Scientist: The target is a GIY-YIG nuclease family protein from Caldilineaceae, possibly just one domain of it. The site mixes greasy side chains with charged and polar ones across helices and loops. How does a minibinder cover the former while satisfying the latter?

The target is MTAPHLPAAPGSYVLVLAAPAPATVTVGRLGEMEVAPGWYLYTGSALGGGGLAGRLRHHLRPVARPHWHIDYLRQVAVLRAIWYVVDTVRWEHGLASLLGRMAAPVPCAGFGASDCSCATHAFYRETEPACDELAALAASVQLPPLHCAALPGLGSPPLR

The starting binder is DEEEEEEEEETEEQKIKNRIIEMIYDLQGKGGIVELMLYINDLEEELEERGNNSTSETARTIRKKIRIAKKRLERLLKAKSILQKQLKALD

Here is the predicted structure of the unmutated complex.
């Protein structure tokens, strides 16, 4: 297993990142985004051949060449957890709706949402979010079982 | 970038499955299943704060909104169930 026991199955996820200091990042072609100290939540899906495990491996490696909008934020924020569901159906819209109930959208329109009508797939709050908060919000909807994985540190040696 | 350029060839069967998965995903979008469930929950909490047995005009309005939203949710859940059955039949 190349990461903390995430399955190689398809699924959708929330990345939890800690931003230790204020910064400004350029998010691809979306322009500049002000990064406040605090916590960021980003939702995505991993439906490719490596599934959740493969996608997490990407998010654990140092960002040499940004590919997704979140890669730009990772230049100034530390990945601390991944919360995920296992399902062949993408849950990015559903997860974004739930995250909007516990955090504010980032001040960068279209972050992670270039191919949908959602305003954003990334969110911010001053206080550390808990997986139990998302689980409580999900109790009133038909979300698949939510799994919570804490990551002890950013950028451990590349996983094989 | 290069990862996007290295997309795998998809079989015709996989293309059909992906379309069904996308249709199910679209049911979660704007005005879809998850937002509607959250909207209903908000309305039910508001009604409870006013008293579930209240006969006020505001309470009647909230109850009407809940009934309409639940009917819409039922239709979306039925559509999702049909799509899920179609997807399973391709396994």
């Amino acid at each position: 297993m190349t990461a903390p026991h995430l399955p190689a199955a398809p699924g959708s996820y929330v990345l939890v990142l800690a931003a230790p200091a204020p910064a400004t990042v350029t998010v691809g072609r979306l322009g500049e985004m002000e990064v406040a100290p605090g916590w960021y939540l980003y939702t995505g899906s991993a439906l490719g051949g490596g599934g959740l495990a493969g996608r997490l491996r990407h998010h654990l490696r140092p960002v040499a060449r940004p590919h997704w909008h979140i890669d730009y934020l990772r230049q100034v924020a530390v990945l601390r957890a991944i919360w995920y569901v296992v399902d062949t159906v993408r849950w990015e819209h559903g997860l974004a709706s739930l995250l909007g109930r516990m955090a504010a959208p980032v001040p960068c329109a279209g972050f992670g949402a270039s191919d949908c009508s959602c305003a954003t797939h990334a969110f911010y709050r001053e206080t550390e979010p808990a997986c139990d908060e998302l689980a409580a919000l999900a109790a009133s909807v038909q979300l698949p079982p939510l799994h919570c994985a804490a990551l002890p540190g950013l950028g451990s040696p590349p996983l094989r | 970038d290069e990862e996007e350029e290295e997309e795998e060839e998809e079989t015709e069967e996989q293309k059909i499955k992906n379309r069904i998965i996308e249709m199910i995903y679209d049911l979660q979008g704007k005005g879809g299943i998850v937002e509607l469930m959250l909207y209903i929950n908000d309305l039910e909490e508001e009604l409870e704060e006013r008293g579930n047995n209240s006969t006020s005009e505001t309470a009647r309005t909230i109850r009407k909104k809940i009934r309409i939203a639940k009917k819409r949710l039922e239709r979306l859940l039925k559509a999702k169930s049909i799509l899920q059955k179609q997807l399973k039949a391709l396994d």

Colleague: Its first helix lies along target residues Thr88 to Gly94, and its second against the target's Ser97, Leu98, Arg101, Val141 and Gln142. Every structure here is computed, and every effect on binding is a judgment from a predicted interface, not a measurement.

Scientist: What does Y25I do to the binder?

Colleague: It comes out behind in the prediction. Tyr25, in the first helix, packs on the target's Arg90, Glu92 and His93 and hydrogen-bonds to His93. Isoleucine has neither ring nor hydroxyl, which may be why no reliable pose emerges.

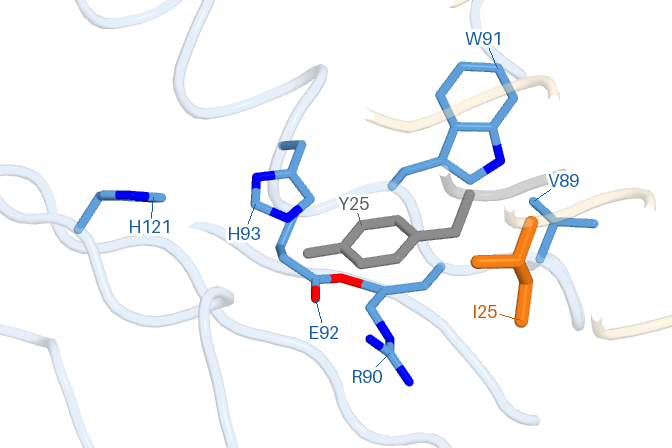
Y25I near target Arg90, Glu92 and His93, with the old side chain gray, the new one orange and target residues blue. Each close-up shows one of several predicted models, with close polar atoms joined by dashes; only those that persist from model to model count as bonds in the text.

Scientist: How about D1E+L38K+L77F?

Colleague: Predicted binding is much weaker, and the pose is uncertain. Binder Asp1 and Leu77 only graze the target, but Leu38, in the second helix, nestles against its Ser97, Leu98, Arg101 and Val141. A positive charge among greasy groups and beside an arginine is the likeliest culprit, though three edits come together.

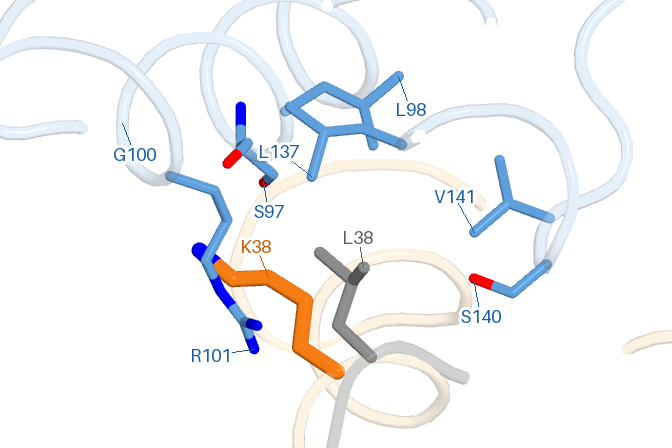
L38K near target Leu98, Arg101 and Val141, with the variant laid onto the earlier pose.

Scientist: And D1N+E3Q+E4D?

Colleague: Predicted affinity is about the same, so the working design stays. At the binder's acidic tip, Asp1 merely brushes target His67, and none of the replacements makes a lasting contact.

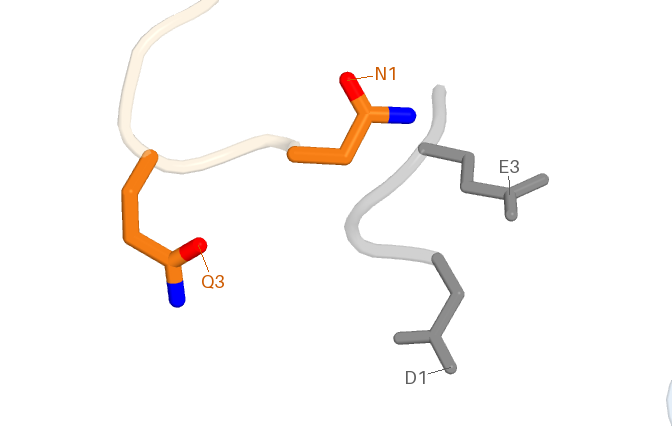
D1N and E3Q, with the old binder laid onto the new pose and no target residue close enough to draw.

Scientist: What happens with E13I+K65R+K80E?

Colleague: They are predicted to be harmless but no help. Of these helical positions, only Lys80 reaches the target, lightly, at Trp91 and Gln142. That touch disappears, as do contacts from binder Ile21 to Val89, Gln28 to Gly94 and Met37 to Gln142, apparently at little cost.

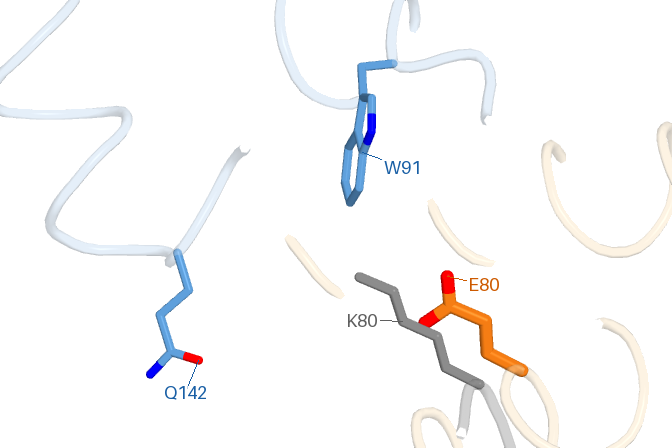
K80E near target Trp91 and Gln142.

Scientist: Y39M?

Colleague: The prediction hardly moves. Tyr39, in the second helix, only skims target Arg101, and methionine makes no steady contact, so this ring seems dispensable.

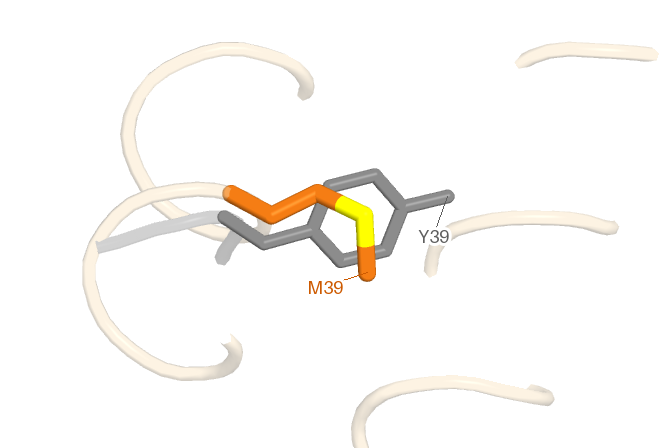
Y39M, with no target residue close enough to draw.

Scientist: What about E74R?

Colleague: It is computed to be neutral. Neither charge at this third-helix position engages the target. Binder Val34 picks up packing on target Val141, but the working design remains the original.

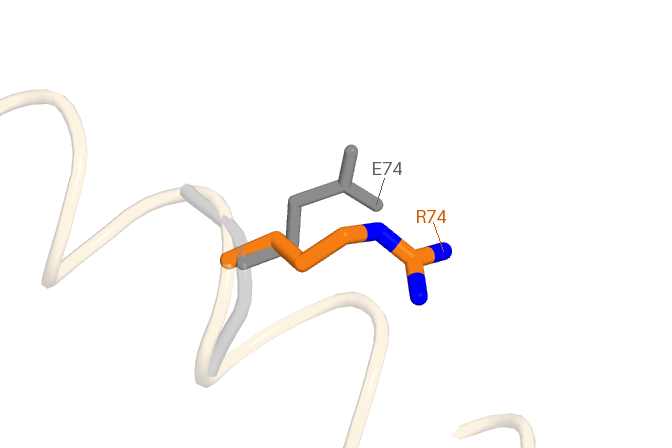
E74R, with no target residue close enough to draw.

Scientist: How does I21V+E22K+Y25M fare?

Colleague: It is computed to be unfavorable, with no dependable pose. In the first helix, Ile21 packs on target Thr88 and Val89, and Glu22 forms a salt bridge with target Arg90. Valine is shorter, lysine could repel that arginine, and Tyr25 again loses its ring. Any of these could contribute.

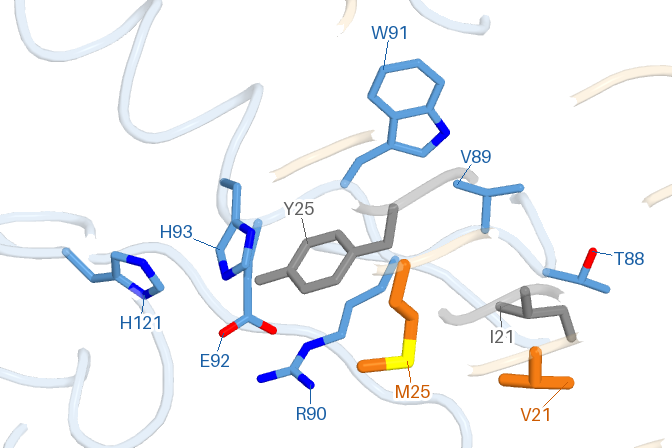
Y25M and I21V near target Thr88, Val89, Arg90 and His93.

Scientist: And D1L+E4L+V34Q?

Colleague: That falls far behind in the prediction, and the binder cannot be placed with confidence. Edits at positions 1 and 4 were tolerated earlier, so suspicion falls on Val34, which packs on target Gly94 from the second helix. Glycine lets a helix approach closely, perhaps leaving no room for a longer, polar glutamine.

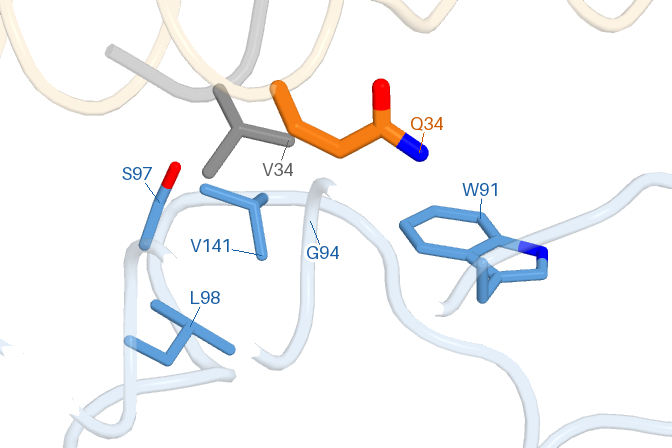
V34Q near target Gly94, Leu98 and Val141.

Scientist: What does E3T do?

Colleague: Predicted binding is essentially unchanged. Neither glutamate nor threonine in this terminal loop holds on to the target.

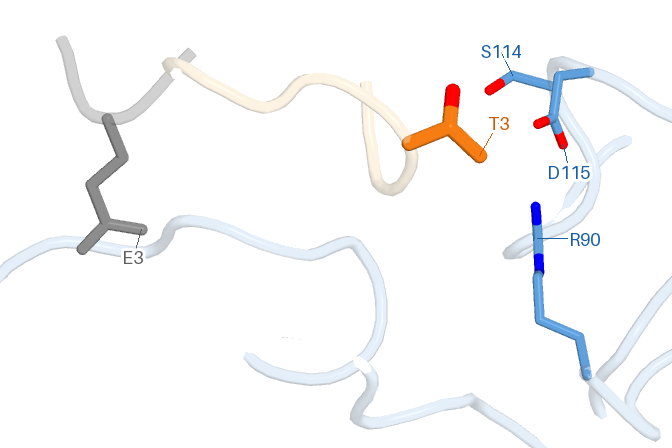
E3T near target Arg90, Ser114 and Asp115, with the old binder laid onto the new pose.

Scientist: And M37R?

Colleague: It comes out ahead in the prediction and becomes the working design. Met37, in the second helix, packs on target Val141 and Gln142. Arginine keeps that packing and adds hydrogen bonds to the Val141 backbone and to Gln142, while binder Asn41 gains bonds to target Ser140. A long stem with a polar tip seems to suit this edge, outweighing contacts the first helix loses with Val89, Glu92 and Gly94.

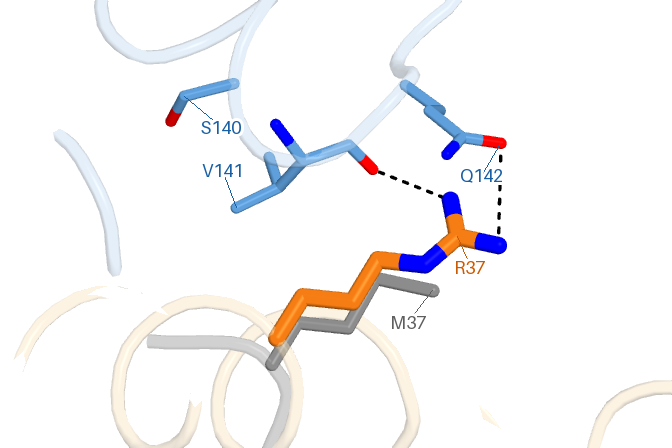
M37R near target Ser140, Val141 and Gln142.

Scientist: From there, what about L38M?

Colleague: Predicted affinity is lower. Methionine still meets target Ser97, Leu98 and Arg101 but misses Val141, and binder Asn41 loses a bond to Ser140. Leucine's branched shape probably fills this spot better, so greasiness alone seems insufficient.

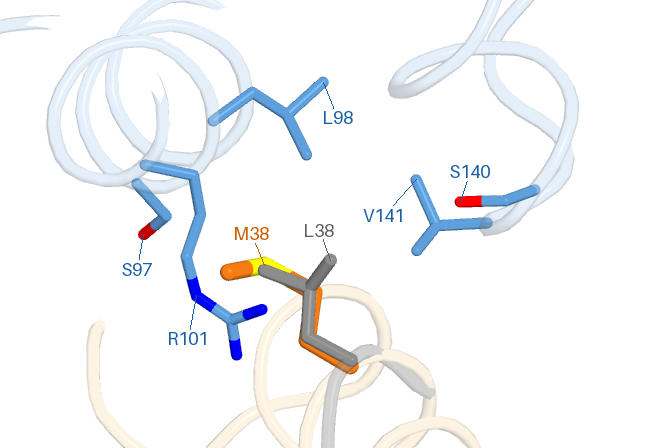
L38M near target Ser97, Leu98, Arg101 and Val141.

Scientist: E35F?

Colleague: It is predicted to be harmful, leaving the pose in doubt. Glu35, in the second helix, hydrogen-bonds to target Ser97. Phenylalanine cannot replace that bond, and its bulk may interfere.

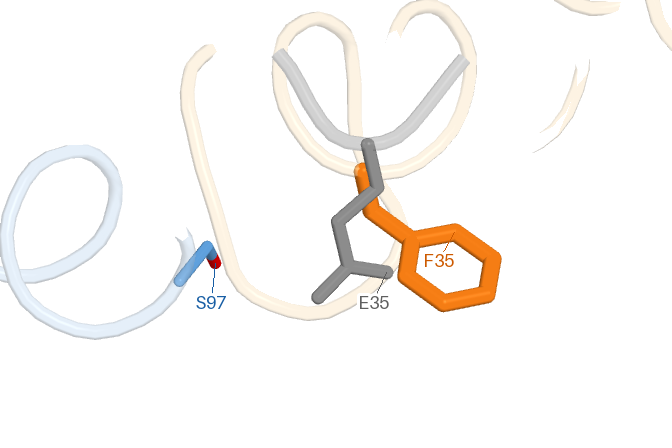
E35F near target Ser97.

Scientist: What comes of Q28V+G29Y+V34L?

Colleague: Predicted affinity is far lower, with no trustworthy pose. Binder Gln28 rests on target Trp91, Gly29 in the following loop grazes His93, and Val34 now packs on Trp91, Gly94 and Val141. Shortening the first while enlarging the others may spoil a close fit, but the effects cannot be separated.

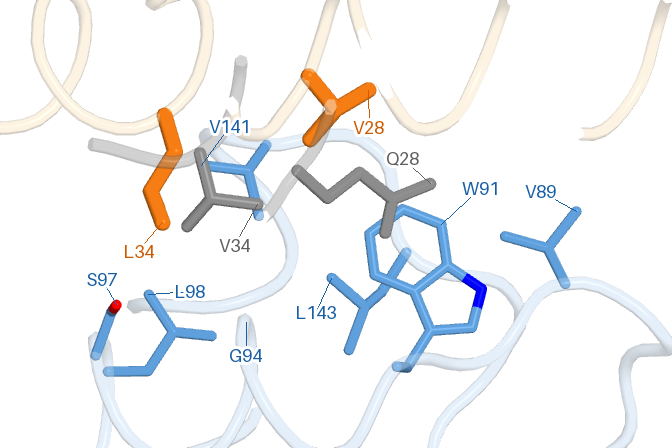
V34L and Q28V near target Trp91, Gly94 and Val141.

Scientist: How about I21L?

Colleague: Predicted binding is much stronger, and the edit joins M37R in the working design. Ile21 by now only grazes target Thr88, whereas leucine brushes Val89 too. Binder Tyr25 regains packing on Glu92, and Asn41 loses a bond to Ser140. Such small shifts don't explain the size of the gain, though leucine generally suits helices better.

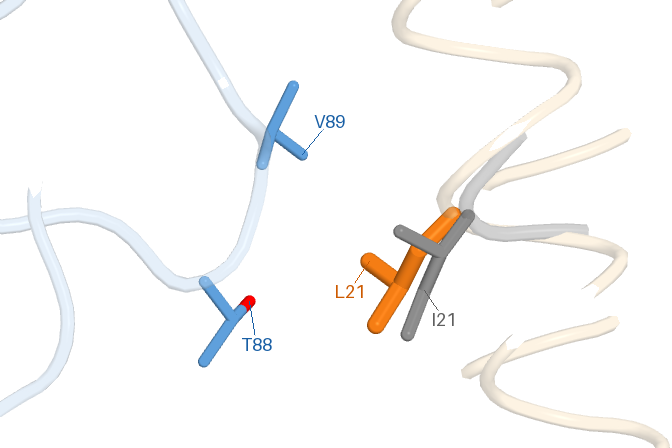
I21L near target Thr88 and Val89.

Scientist: And E9G?

Colleague: It makes no real computed difference and is left out. This binder loop position has no steady target contact with either residue.

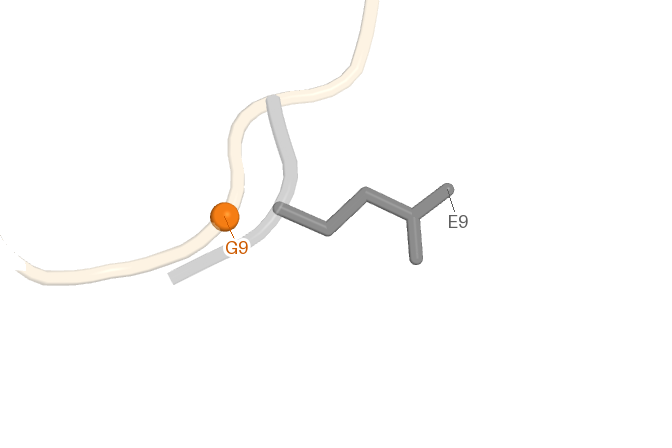
E9G, with no target residue close enough to draw.

Scientist: What about G29A+K30P+N53G?

Colleague: The set is computed to be favorable, and all three enter the working design. In the loop between the binder's first two helices, Pro30 packs on target Cys118, where lysine had no steady contact. Ala29 skims His93 as glycine did, and Gln28 gains packing on that histidine. Gly53, in another loop, stays clear of the target. A stiffer turn may help, but no single edit can take the credit.

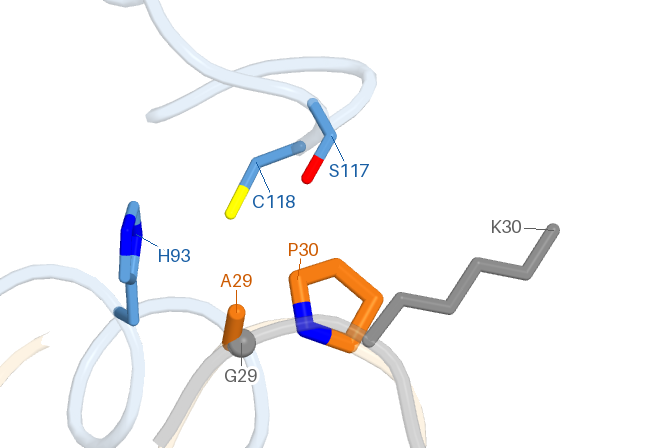
K30P and G29A near target His93, Ser117 and Cys118.

Scientist: And L21F+Y25K+L38V?

Colleague: They are predicted to be very harmful, and no convincing pose remains. Binder Leu21 now packs on target Thr88 and Val89, Tyr25 spans Arg90 through His93, and Leu38 covers Leu98 and Val141. Phenylalanine may crowd, lysine brings positive charge near Arg90, and valine may fall short, but the blame cannot be divided.

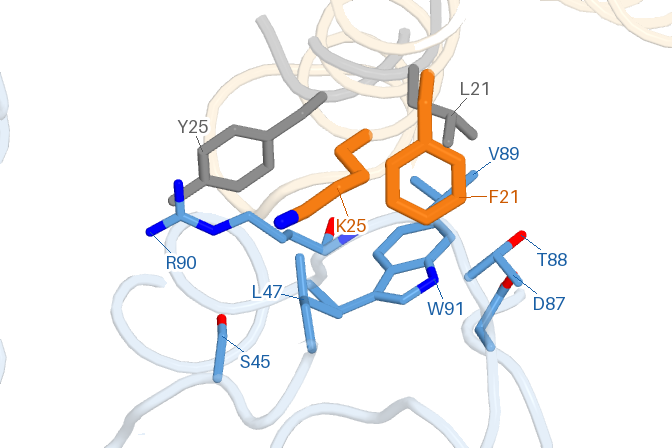
Y25K and L21F near target Thr88, Val89 and Arg90, with the variant laid onto the earlier pose.

Scientist: Which design is best overall?

Colleague: The one carrying I21L+G29A+K30P+M37R+N53G. It comes out far ahead of the start in the prediction, with a confidently modelled interface.

Its sequence is DEEEEEEEEETEEQKIKNRILEMIYDLQAPGGIVELRLYINDLEEELEERGNGSTSETARTIRKKIRIAKKRLERLLKAKSILQKQLKALD

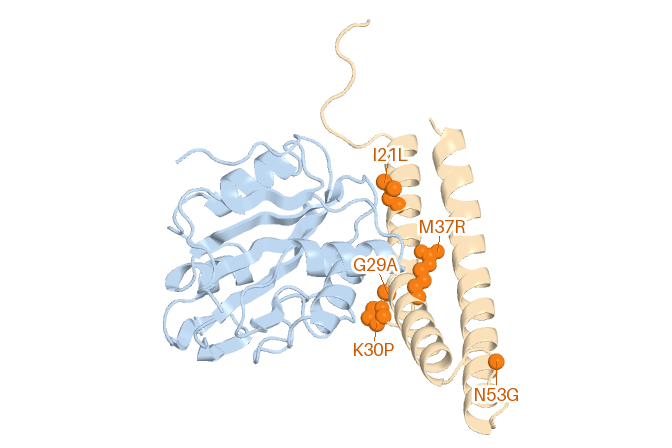
The final complex, with the target pale blue, the binder pale orange and side chains that differ from the start as orange spheres.

Scientist: So what does this target want from a binder?

Colleague: On the first helix, the predictions favor Leu21 and Ile24 against target Val89, Tyr25 packing and hydrogen-bonding at His93, and Gln28 bonding to the backbone of Arg90 and Gly94. Pro30 by target Cys118 belongs to a favorable set of loop edits.

On the second helix, they favor compact Val34 over target Gly94 and branched Leu38 against Leu98 and Val141. Polar partners surround that core: binder Glu35 for Ser97, Arg37 for the Val141 backbone and Gln142, Asn41 for the Ser140 backbone and Asp42 for Arg101.

They argue against replacing Tyr25 or Leu38, putting a greasy ring at 35 and, less certainly, enlarging Val34. Edits confined to positions away from the interface offer little predicted gain.